# Reshaping a minibinder for a bacterial VOC family protein

The target was a protein of the vicinal oxygen chelate (VOC) family from Pseudomonadota, and the sequence used may represent just one domain. Its binding site spanned a helix, a neighbouring strand and nearby loops, mixing small nonpolar side chains with exposed charges.

Target sequence: MAATSGMNHLGLTVADLDASTAFFAQALGWEVLARDDTYPRTTVSDGAMRLTLWQAHPEPEIVAFARRTNVGLHHLAMTVESEARLNDLAQTLRDYPGVTIEFMPELVGQGPRRHMIFTDPGGLRLELIWDGAD

The starting minibinder, 91 residues long: MSEELSREEAEAELRERFSAFARRVLRRNKERLGLGELERKARAFARAYLEGVRFTRRAVGEPGPSPESIERIVDAAVEELREDLEEVARR

In silico complex, binder last:
């Protein structure tokens, strides 16, 4: 039996807190649960995941995300409920300020799962994945 | 609890944060656009950013920047970034 039962939350340092928080809330429809101006940080949730987003401090400078050379996050994958939702989100993200698409929706291997990967406005590598419906 | 900011101080803070973010985005710009189109995009980008600030702050019961503050900040941010936009247009 595992000693833990799921993820309580994930803390992520982002290049611009306001842009990242708005992205999760407006592009992905997440709820903003809290804001704390001291760090600063926000807390966002889709009901299943809870993220704390933390503003990278500017001194000496903000170091960009680099999945191949920085120990830490390689990417974060989030489930979407349907292929149609994945395609709709892909269109929204293509034109979203500060988003860079790595690839549009495509099969994972032989399928049936489909996914896409992009960099969000906070500079993190994110994945949306549909697990294949029955 | 923190020190309360005047309207002008709060607007300057948001302008500074947006401008820093915008400069990072501009450094990675690969599109070849004229100055007029760059300015229009910068203005739209600033407005979207600030509307996002307003939306997310109001979601947690905070006032966020007013629509009037947003327009003042957009104007100030585009003016602050003018030299950056001109430089990108020349590339």
């Amino acid at each position: 039996m595992a000693a833990t039962s799921g993820m309580n939350h994930l803390g992520l340092t982002v290049a611009d807190l306001d842009a990242s928080t708005a992205f999760f809330a407006q592009a992905l429809g997440w709820e903003v649960l809290a804001r704390d101006d001291t760090y600063p940080r926000t807390t966002v949730s889709d009901g299943a995941m809870r993220l704390t987003l933390w503003q990278a401090h500017p001194e000496p400078e903000i170091v960009a995300f680099a999945r191949r050379t920085n120990v830490g996050l390689h990417h974060l994958a989030m489930t979407v409920e349907s292929e149609a939702r994945l395609n709709d989100l892909a269109q929204t993200l293509r034109d979203y300020p500060g988003v860079t698409i790595e690839f549009m929706p495509e099969l994972v291997g032989q399928g049936p799962r489909r996914h896409m990967i992009f960099t969000d406005p906070g500079g993190l590598r994110l994945e949306l994945i549909w697990d294949g419906a029955d | 609890m923190s020190e309360e900011l005047s309207r002008e101080e709060a607007e300057a803070e948001l302008r500074e944060r947006f401008s820093a973010f915008a400069r990072r985005v501009l450094r990675r710009n690969k599109e070849r656009l004229g100055l007029g189109e760059l300015e229009r995009k910068a203005r739209a980008f600033a407005r979207a950013y600030l509307e996002g600030v307003r939306f997310t702050r109001r979601a947690v019961g905070e006032p966020g920047p007013s629509p009037e503050s947003i327009e003042r900040i957009v104007d100030a941010a585009v003016e602050e970034l003018r030299e950056d936009l001109e430089e990108v247009a020349r590339r």

In the starting model, the binder's first helix set Arg17, Phe21 and Arg24 near the beginning of the target helix. Its second helix stretched across the site, from the target's Pro97 to the strand carrying Val32 and Arg35. All structures and binding effects described here came from computation, with no measurement behind them.

## Glutamate in place of Arg57

The first design put glutamate in place of the binder's Arg57, and it ranked lower than the start. The arginine, on the second helix, had rested against the target's Arg35 despite their shared positive charge. Glutamate hardly reached that residue, and the binder's Glu62 lost its salt bridge to it, although Val60 gained contact there. Arginine's long side chain may have offered packing that outweighed the repulsion.

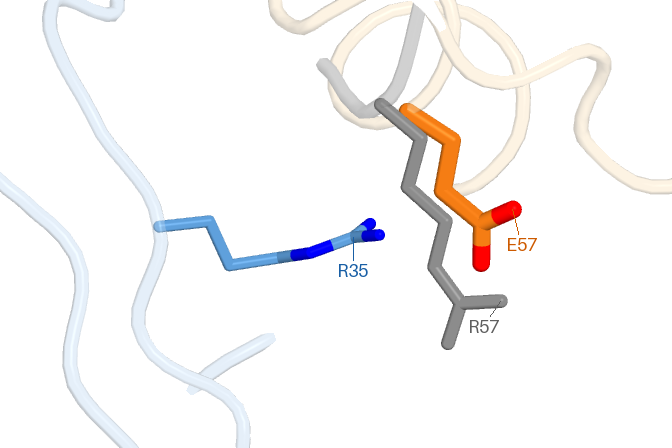
Glutamate in place of Arg57, with the old side chain in gray, the new one in orange and the target's Arg35 in blue. The close-ups each come from a single predicted structure, whose polar contacts are dashed; the text goes by what most predictions agree on, which may be fewer bonds.

## Alanine in place of Thr56

With alanine in place of Thr56, the binder underperformed the start in silico. This second-helix threonine had nestled against the target's Thr21, Ala22 and Val32. Alanine no longer reached Val32, which suggests that threonine's branch helped fill the space between the target's helix and strand.

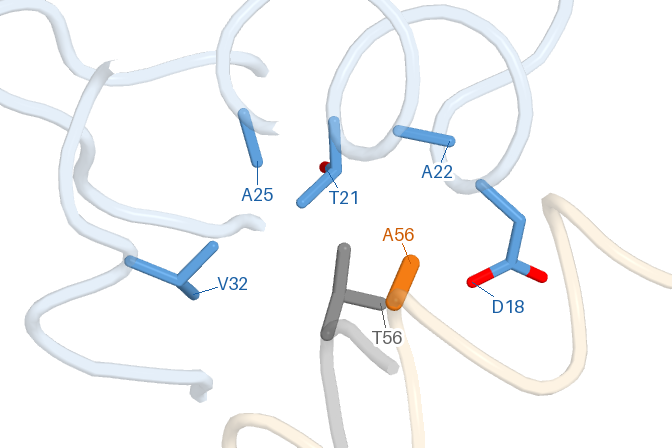
Alanine in place of Thr56, shown with target residues Asp18, Thr21, Ala22, Ala25 and Val32.

## Lysine in place of Phe21

Lysine in place of Phe21, on the binder's first helix, was expected to reduce affinity sharply. The phenyl ring had covered the target's Asp16, Ala19 and Pro121, whereas the lysine design could not be placed reliably. Even with an aspartate nearby, a flexible, charged chain was probably a poor substitute for a broad nonpolar face.

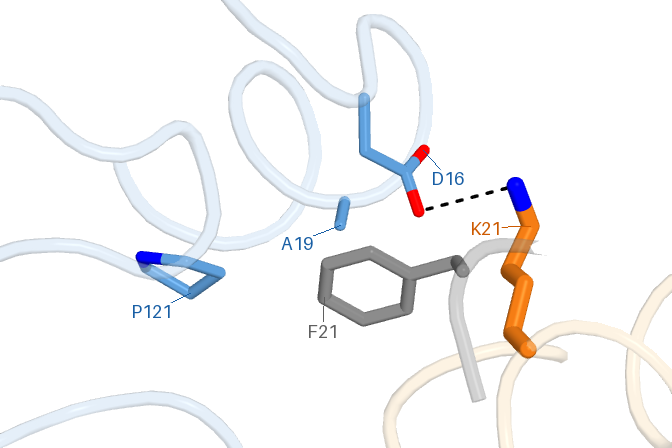
Lysine in place of Phe21, beside the target's Asp16, Ala19 and Pro121.

## Methionine in place of Val53

A design with methionine in place of Val53 came out far behind the start in the prediction. Valine had sat on the second helix against the target's Asp18, and no trustworthy binding arrangement emerged after the replacement. One possibility is that the helices met too closely here to accommodate a longer side chain.

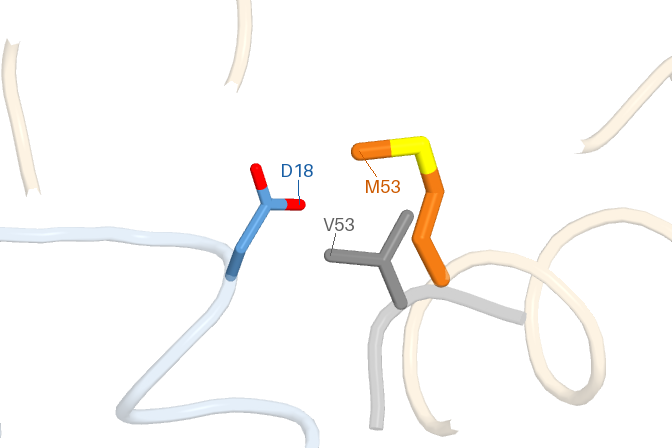
Methionine in place of Val53, laid onto the earlier design's pose beside the target's Asp18.

## Tyrosine in place of Arg17

Putting tyrosine in place of Arg17 made the binder rank far lower. From the first helix, arginine had formed a salt bridge with the target's Asp18. The new design's position on the target was uncertain, but neutral tyrosine cannot supply that charge pairing, a plausible reason for the drop.

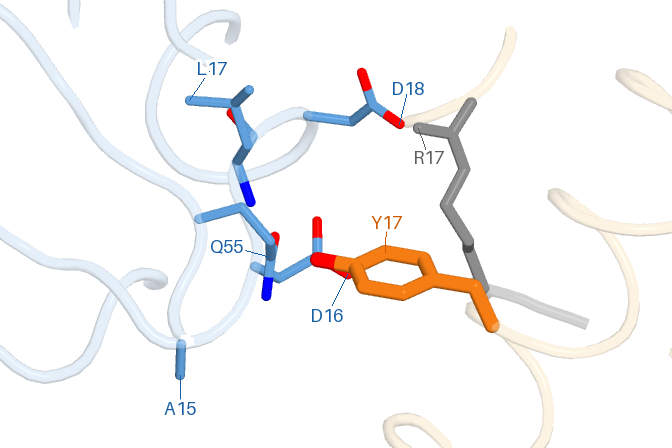
Tyrosine in place of Arg17, overlaid on the earlier pose with the target's Ala15, Asp16, Leu17, Asp18 and Gln55.

## Tyrosine in place of Phe21

Tyrosine in place of the binder's Phe21 underperformed in silico, leaving the start as the running best. The ring still lay against the target's Asp16, Ala19 and Pro121, and it added a hydrogen bond to the backbone of Pro97. Those contacts do not explain the decline, though stripping water from the hydroxyl may have cost more than the bond repaid. Together with the larger setback for lysine, this pointed to a preference for a nonpolar ring.

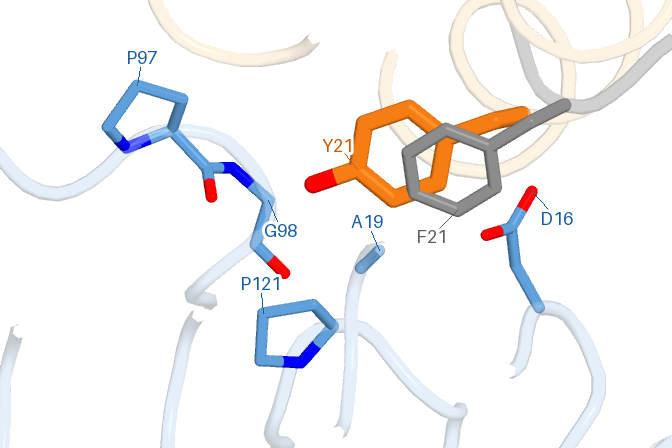
Tyrosine in place of Phe21, among target residues Asp16, Ala19, Pro97, Gly98 and Pro121.

## Arginine in place of Ala44 and tyrosine in place of Phe45

The next design combined arginine in place of Ala44 with tyrosine in place of Phe45, and it outperformed the start in silico. Both positions lay on the second helix. Alanine had made no lasting contact, while arginine reached the target's Asp95 to form a salt bridge. Tyrosine leaned on the target's Pro97, as phenylalanine had.

The new charge pair is an appealing explanation, but neither replacement was tested alone. Both were carried forward in the new running best.

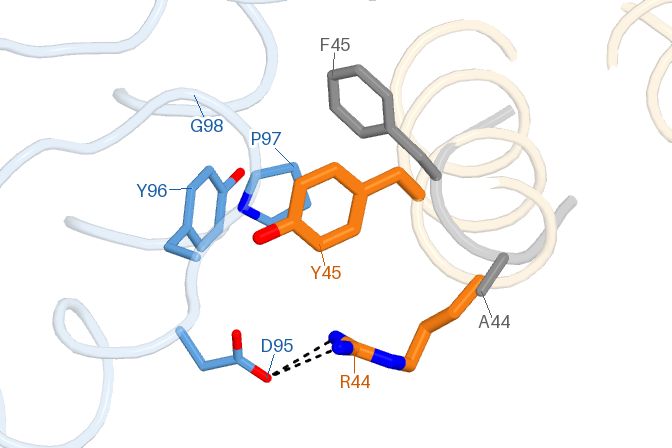
Arginine in place of Ala44 and tyrosine in place of Phe45, with the target's Asp95, Tyr96, Pro97 and Gly98.

## Valine in place of Tyr45

Valine in place of the newly installed Tyr45 ranked far lower than the running best. It still touched the target's Pro97, but the binder's Arg44 lost its salt bridge to Asp95, and the binder's Tyr49 lost contact with the target's Asp18. A large ring at position 45 may therefore have helped seat the second helix so that other side chains could reach their partners.

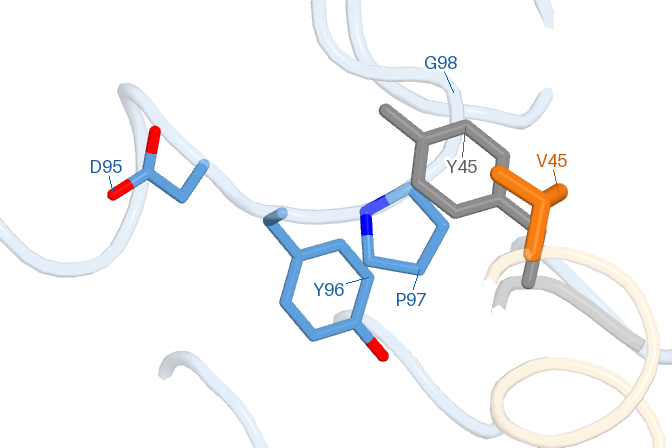
Valine in place of Tyr45, next to the target's Asp95, Tyr96, Pro97 and Gly98.

## Isoleucine in place of Ala48

Isoleucine in place of Ala48 was expected to enhance affinity, and this design became the running best. Alanine, about a helical turn beyond the binder's Tyr45, had only grazed the target's Pro97. Isoleucine pressed against both Tyr96 and Pro97 in that loop, and Tyr45 also gained contact with Tyr96.

The binder's Arg24 gave up its hydrogen bond to the backbone of the target's Ala15. Filling a gap with nonpolar surface, which shields it from water, apparently more than covered that loss.

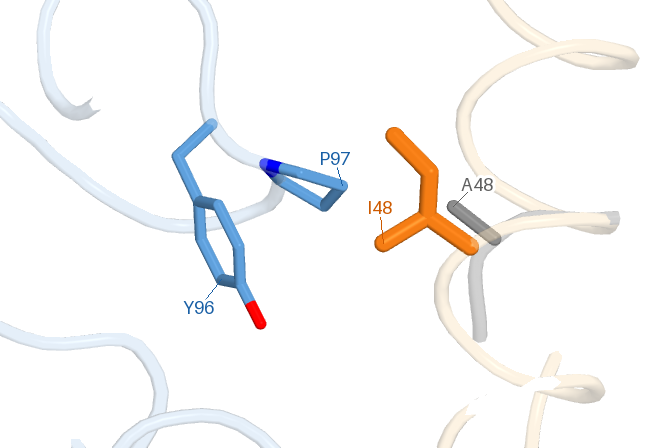
Isoleucine in place of Ala48, alongside the target's Tyr96 and Pro97.

## Arginine in place of Tyr45 and tryptophan in place of Phe55

Arginine in place of Tyr45, paired with tryptophan in place of Phe55, came out far behind in the prediction. In the running best, Tyr45 had hydrogen-bonded to the target's Asp95 and lain against Tyr96 and Pro97, while Phe55 had covered the target's Ala25 and Gln26. The altered binder found no dependable placement. Losing the ring at one position, enlarging it at the other, or both could have been responsible.

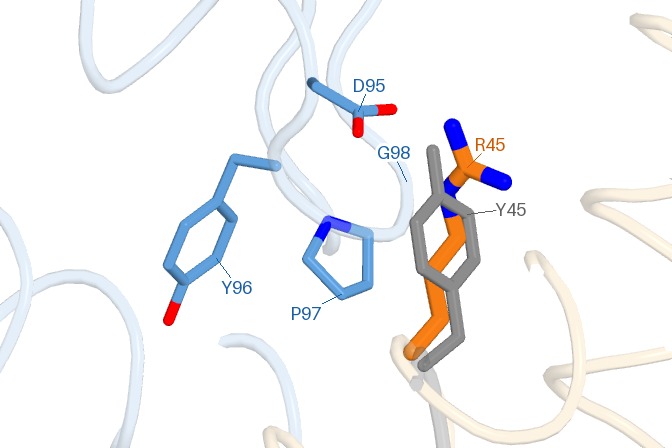
Arginine in place of Tyr45, superimposed on the earlier pose with the target's Asp95, Tyr96, Pro97 and Gly98.

## Serine in place of Val25

With serine in place of Val25, the design underperformed the running best by a wide margin in silico. This first-helix valine had only brushed the target's Gly98, yet the serine version yielded no convincing complex. So faint a contact does not account for the result. Valine may have supported the binder's own hydrophobic packing, a job that suits small, polar serine poorly.

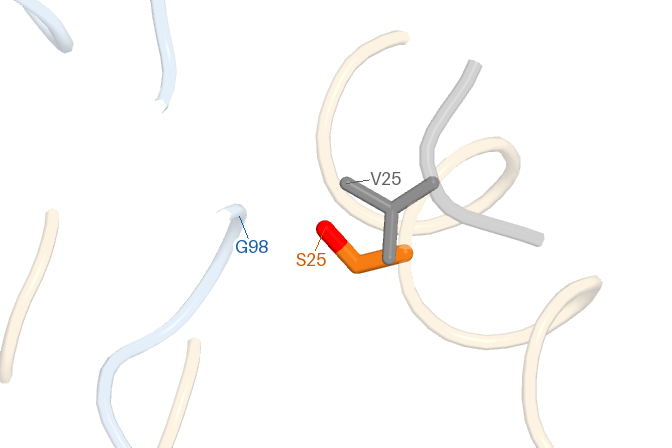
Serine in place of Val25, near the target's Gly98.

## Leucine in place of Glu62

Leucine in place of Glu62 came out about level in the prediction and was not carried forward. Glutamate, in a binder loop, had formed a salt bridge with the target's Arg35 while sitting near the like-charged Asp37. Leucine rested against Arg35 instead, and the binder's Arg57 traded its contact with Arg35 for a salt bridge to Asp37. Meanwhile, the binder's Ala59 and Val60 lost contact with the target's Val32 and Arg35, respectively. The gains and losses seemed to cancel.

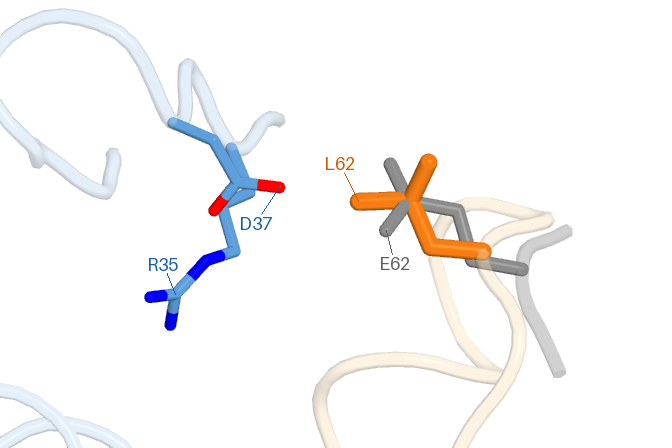
Leucine in place of Glu62, with the target's Arg35 and Asp37.

## Histidine in place of Leu14

A large reduction in affinity was expected from histidine in place of Leu14. Leucine, on the first helix, had scarcely met the target's Asp18, and histidine made no consistent target contact. Elsewhere in the binder, Arg44 lost its salt bridge to the target's Asp95, Tyr49 lost its packing against Asp16 and Asp18, and Arg17 came near the target's positively charged Arg35. Such scattered effects suggest that leucine helped hold the binder's helices in position.

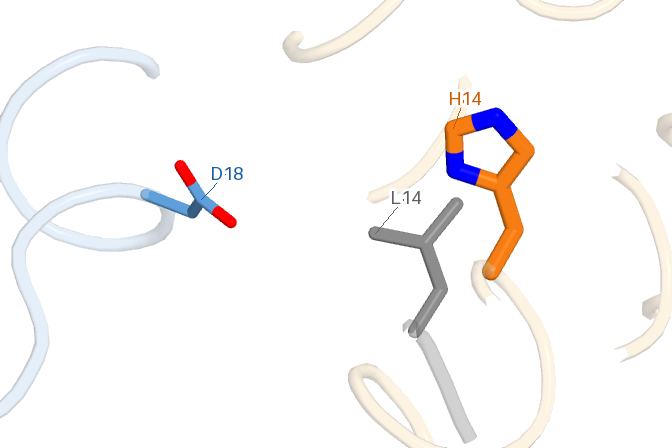
Histidine in place of Leu14, shown with the target's Asp18.

## Isoleucine in place of Tyr45

The design carrying isoleucine in place of Tyr45 ranked lower than the running best. Isoleucine kept contact with the target's Pro97 but lacked tyrosine's packing against Tyr96 and its hydrogen bond to Asp95. The binder's Arg44 also let go of Asp95, and its Arg24 slipped off the target's Ala15. As with valine, a branched aliphatic side chain seemed unable to support the surrounding contacts as a ring did, although the penalty was smaller.

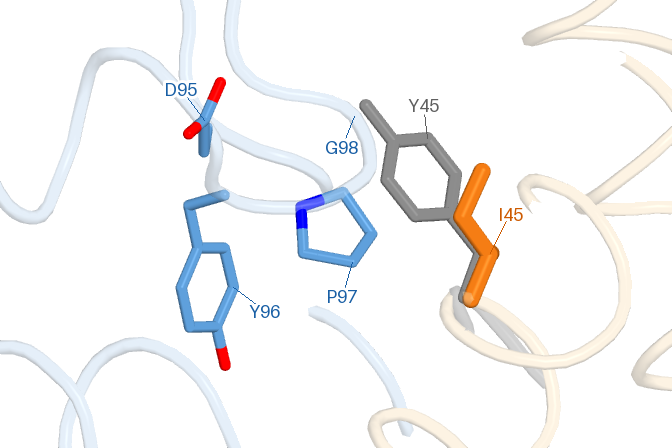
Isoleucine in place of Tyr45, beside target residues Asp95, Tyr96, Pro97 and Gly98.

## Isoleucine in place of Val25 and arginine in place of Phe55

Together, isoleucine in place of Val25 and arginine in place of Phe55 underperformed in silico. Isoleucine made firmer contact with the target's Gly98. Arginine stayed against the target's Gln26 and hydrogen-bonded to it, but gave up phenylalanine's contact with Ala25. The binder's Arg24, Tyr45 and Ala59 also lost their packing against the target's Ala15, Tyr96 and Val32, respectively. These losses may have outweighed the gains, though the blame cannot be assigned to either replacement alone.

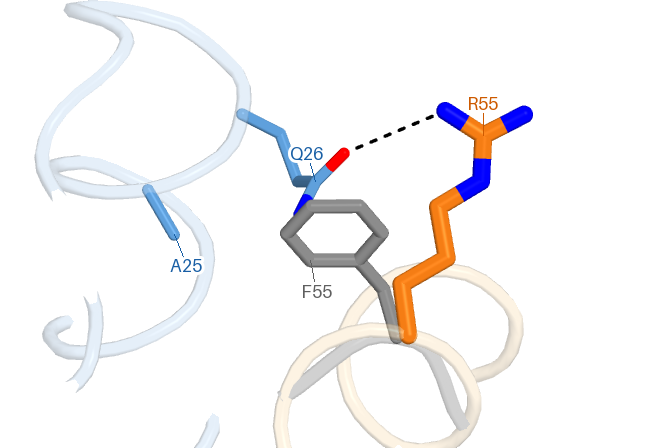
Arginine in place of Phe55, next to the target's Ala25 and Gln26.

## Phenylalanine in place of Arg24 and aspartate in place of Glu51

Phenylalanine in place of Arg24, combined with aspartate in place of Glu51, fell far behind the running best in the prediction. Arg24 on the first helix had touched the target's Ala15, and Glu51 on the second had just skimmed the target's Gln26. The new complex was too uncertain for its contacts to be read. A rigid ring may have fitted poorly, or aspartate, a weaker helix former than glutamate, may have unsettled the binder.

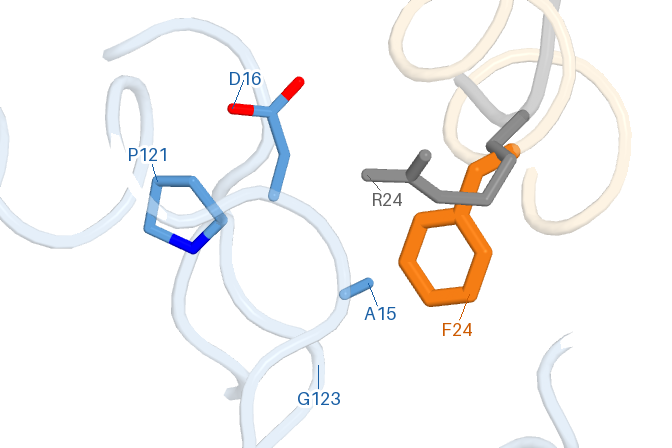
Phenylalanine in place of Arg24, with the target's Ala15, Asp16, Pro121 and Gly123.

## The resulting design

The best design overall carried arginine in place of Ala44, tyrosine in place of Phe45 and isoleucine in place of Ala48. It ranked far higher than the start, and its interface was predicted with confidence.

Its sequence: MSEELSREEAEAELRERFSAFARRVLRRNKERLGLGELERKARRYARIYLEGVRFTRRAVGEPGPSPESIERIVDAAVEELREDLEEVARR

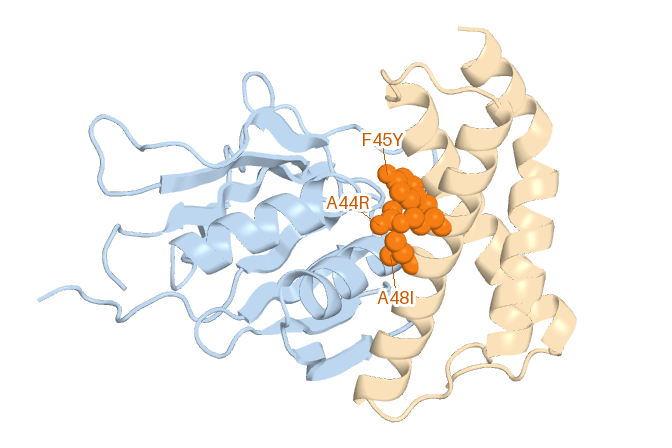
The whole final complex, with the target in pale blue, the binder in pale orange and the side chains that differ from the start as orange spheres.

## What this target wants from a binder

The predictions favored close coverage of the target loop from Asp95 to Pro97. On the binder, that meant a long positive side chain at position 44, an aromatic ring at 45 and a substantial nonpolar side chain at 48, although arginine and tyrosine were only introduced as a pair.

Around the target helix, they favored keeping the binder's positive Arg17 opposite the target's Asp18, a nonpolar ring at 21, compact valine at 53 and threonine's reach at 56. The binder's Tyr49 and Phe55 supplied further aromatic contact, and Ala59 and Val60 met the target strand, though none of these was varied alone. Position 62 accepted glutamate or leucine about equally.

The models argued against removing the ring at binder position 45, adding polarity at 21, swapping in a longer side chain at 53 or reversing the charge at 57. They also disfavored polar replacements for the binder's Leu14 and Val25, which mattered greatly to predicted binding despite hardly meeting the target.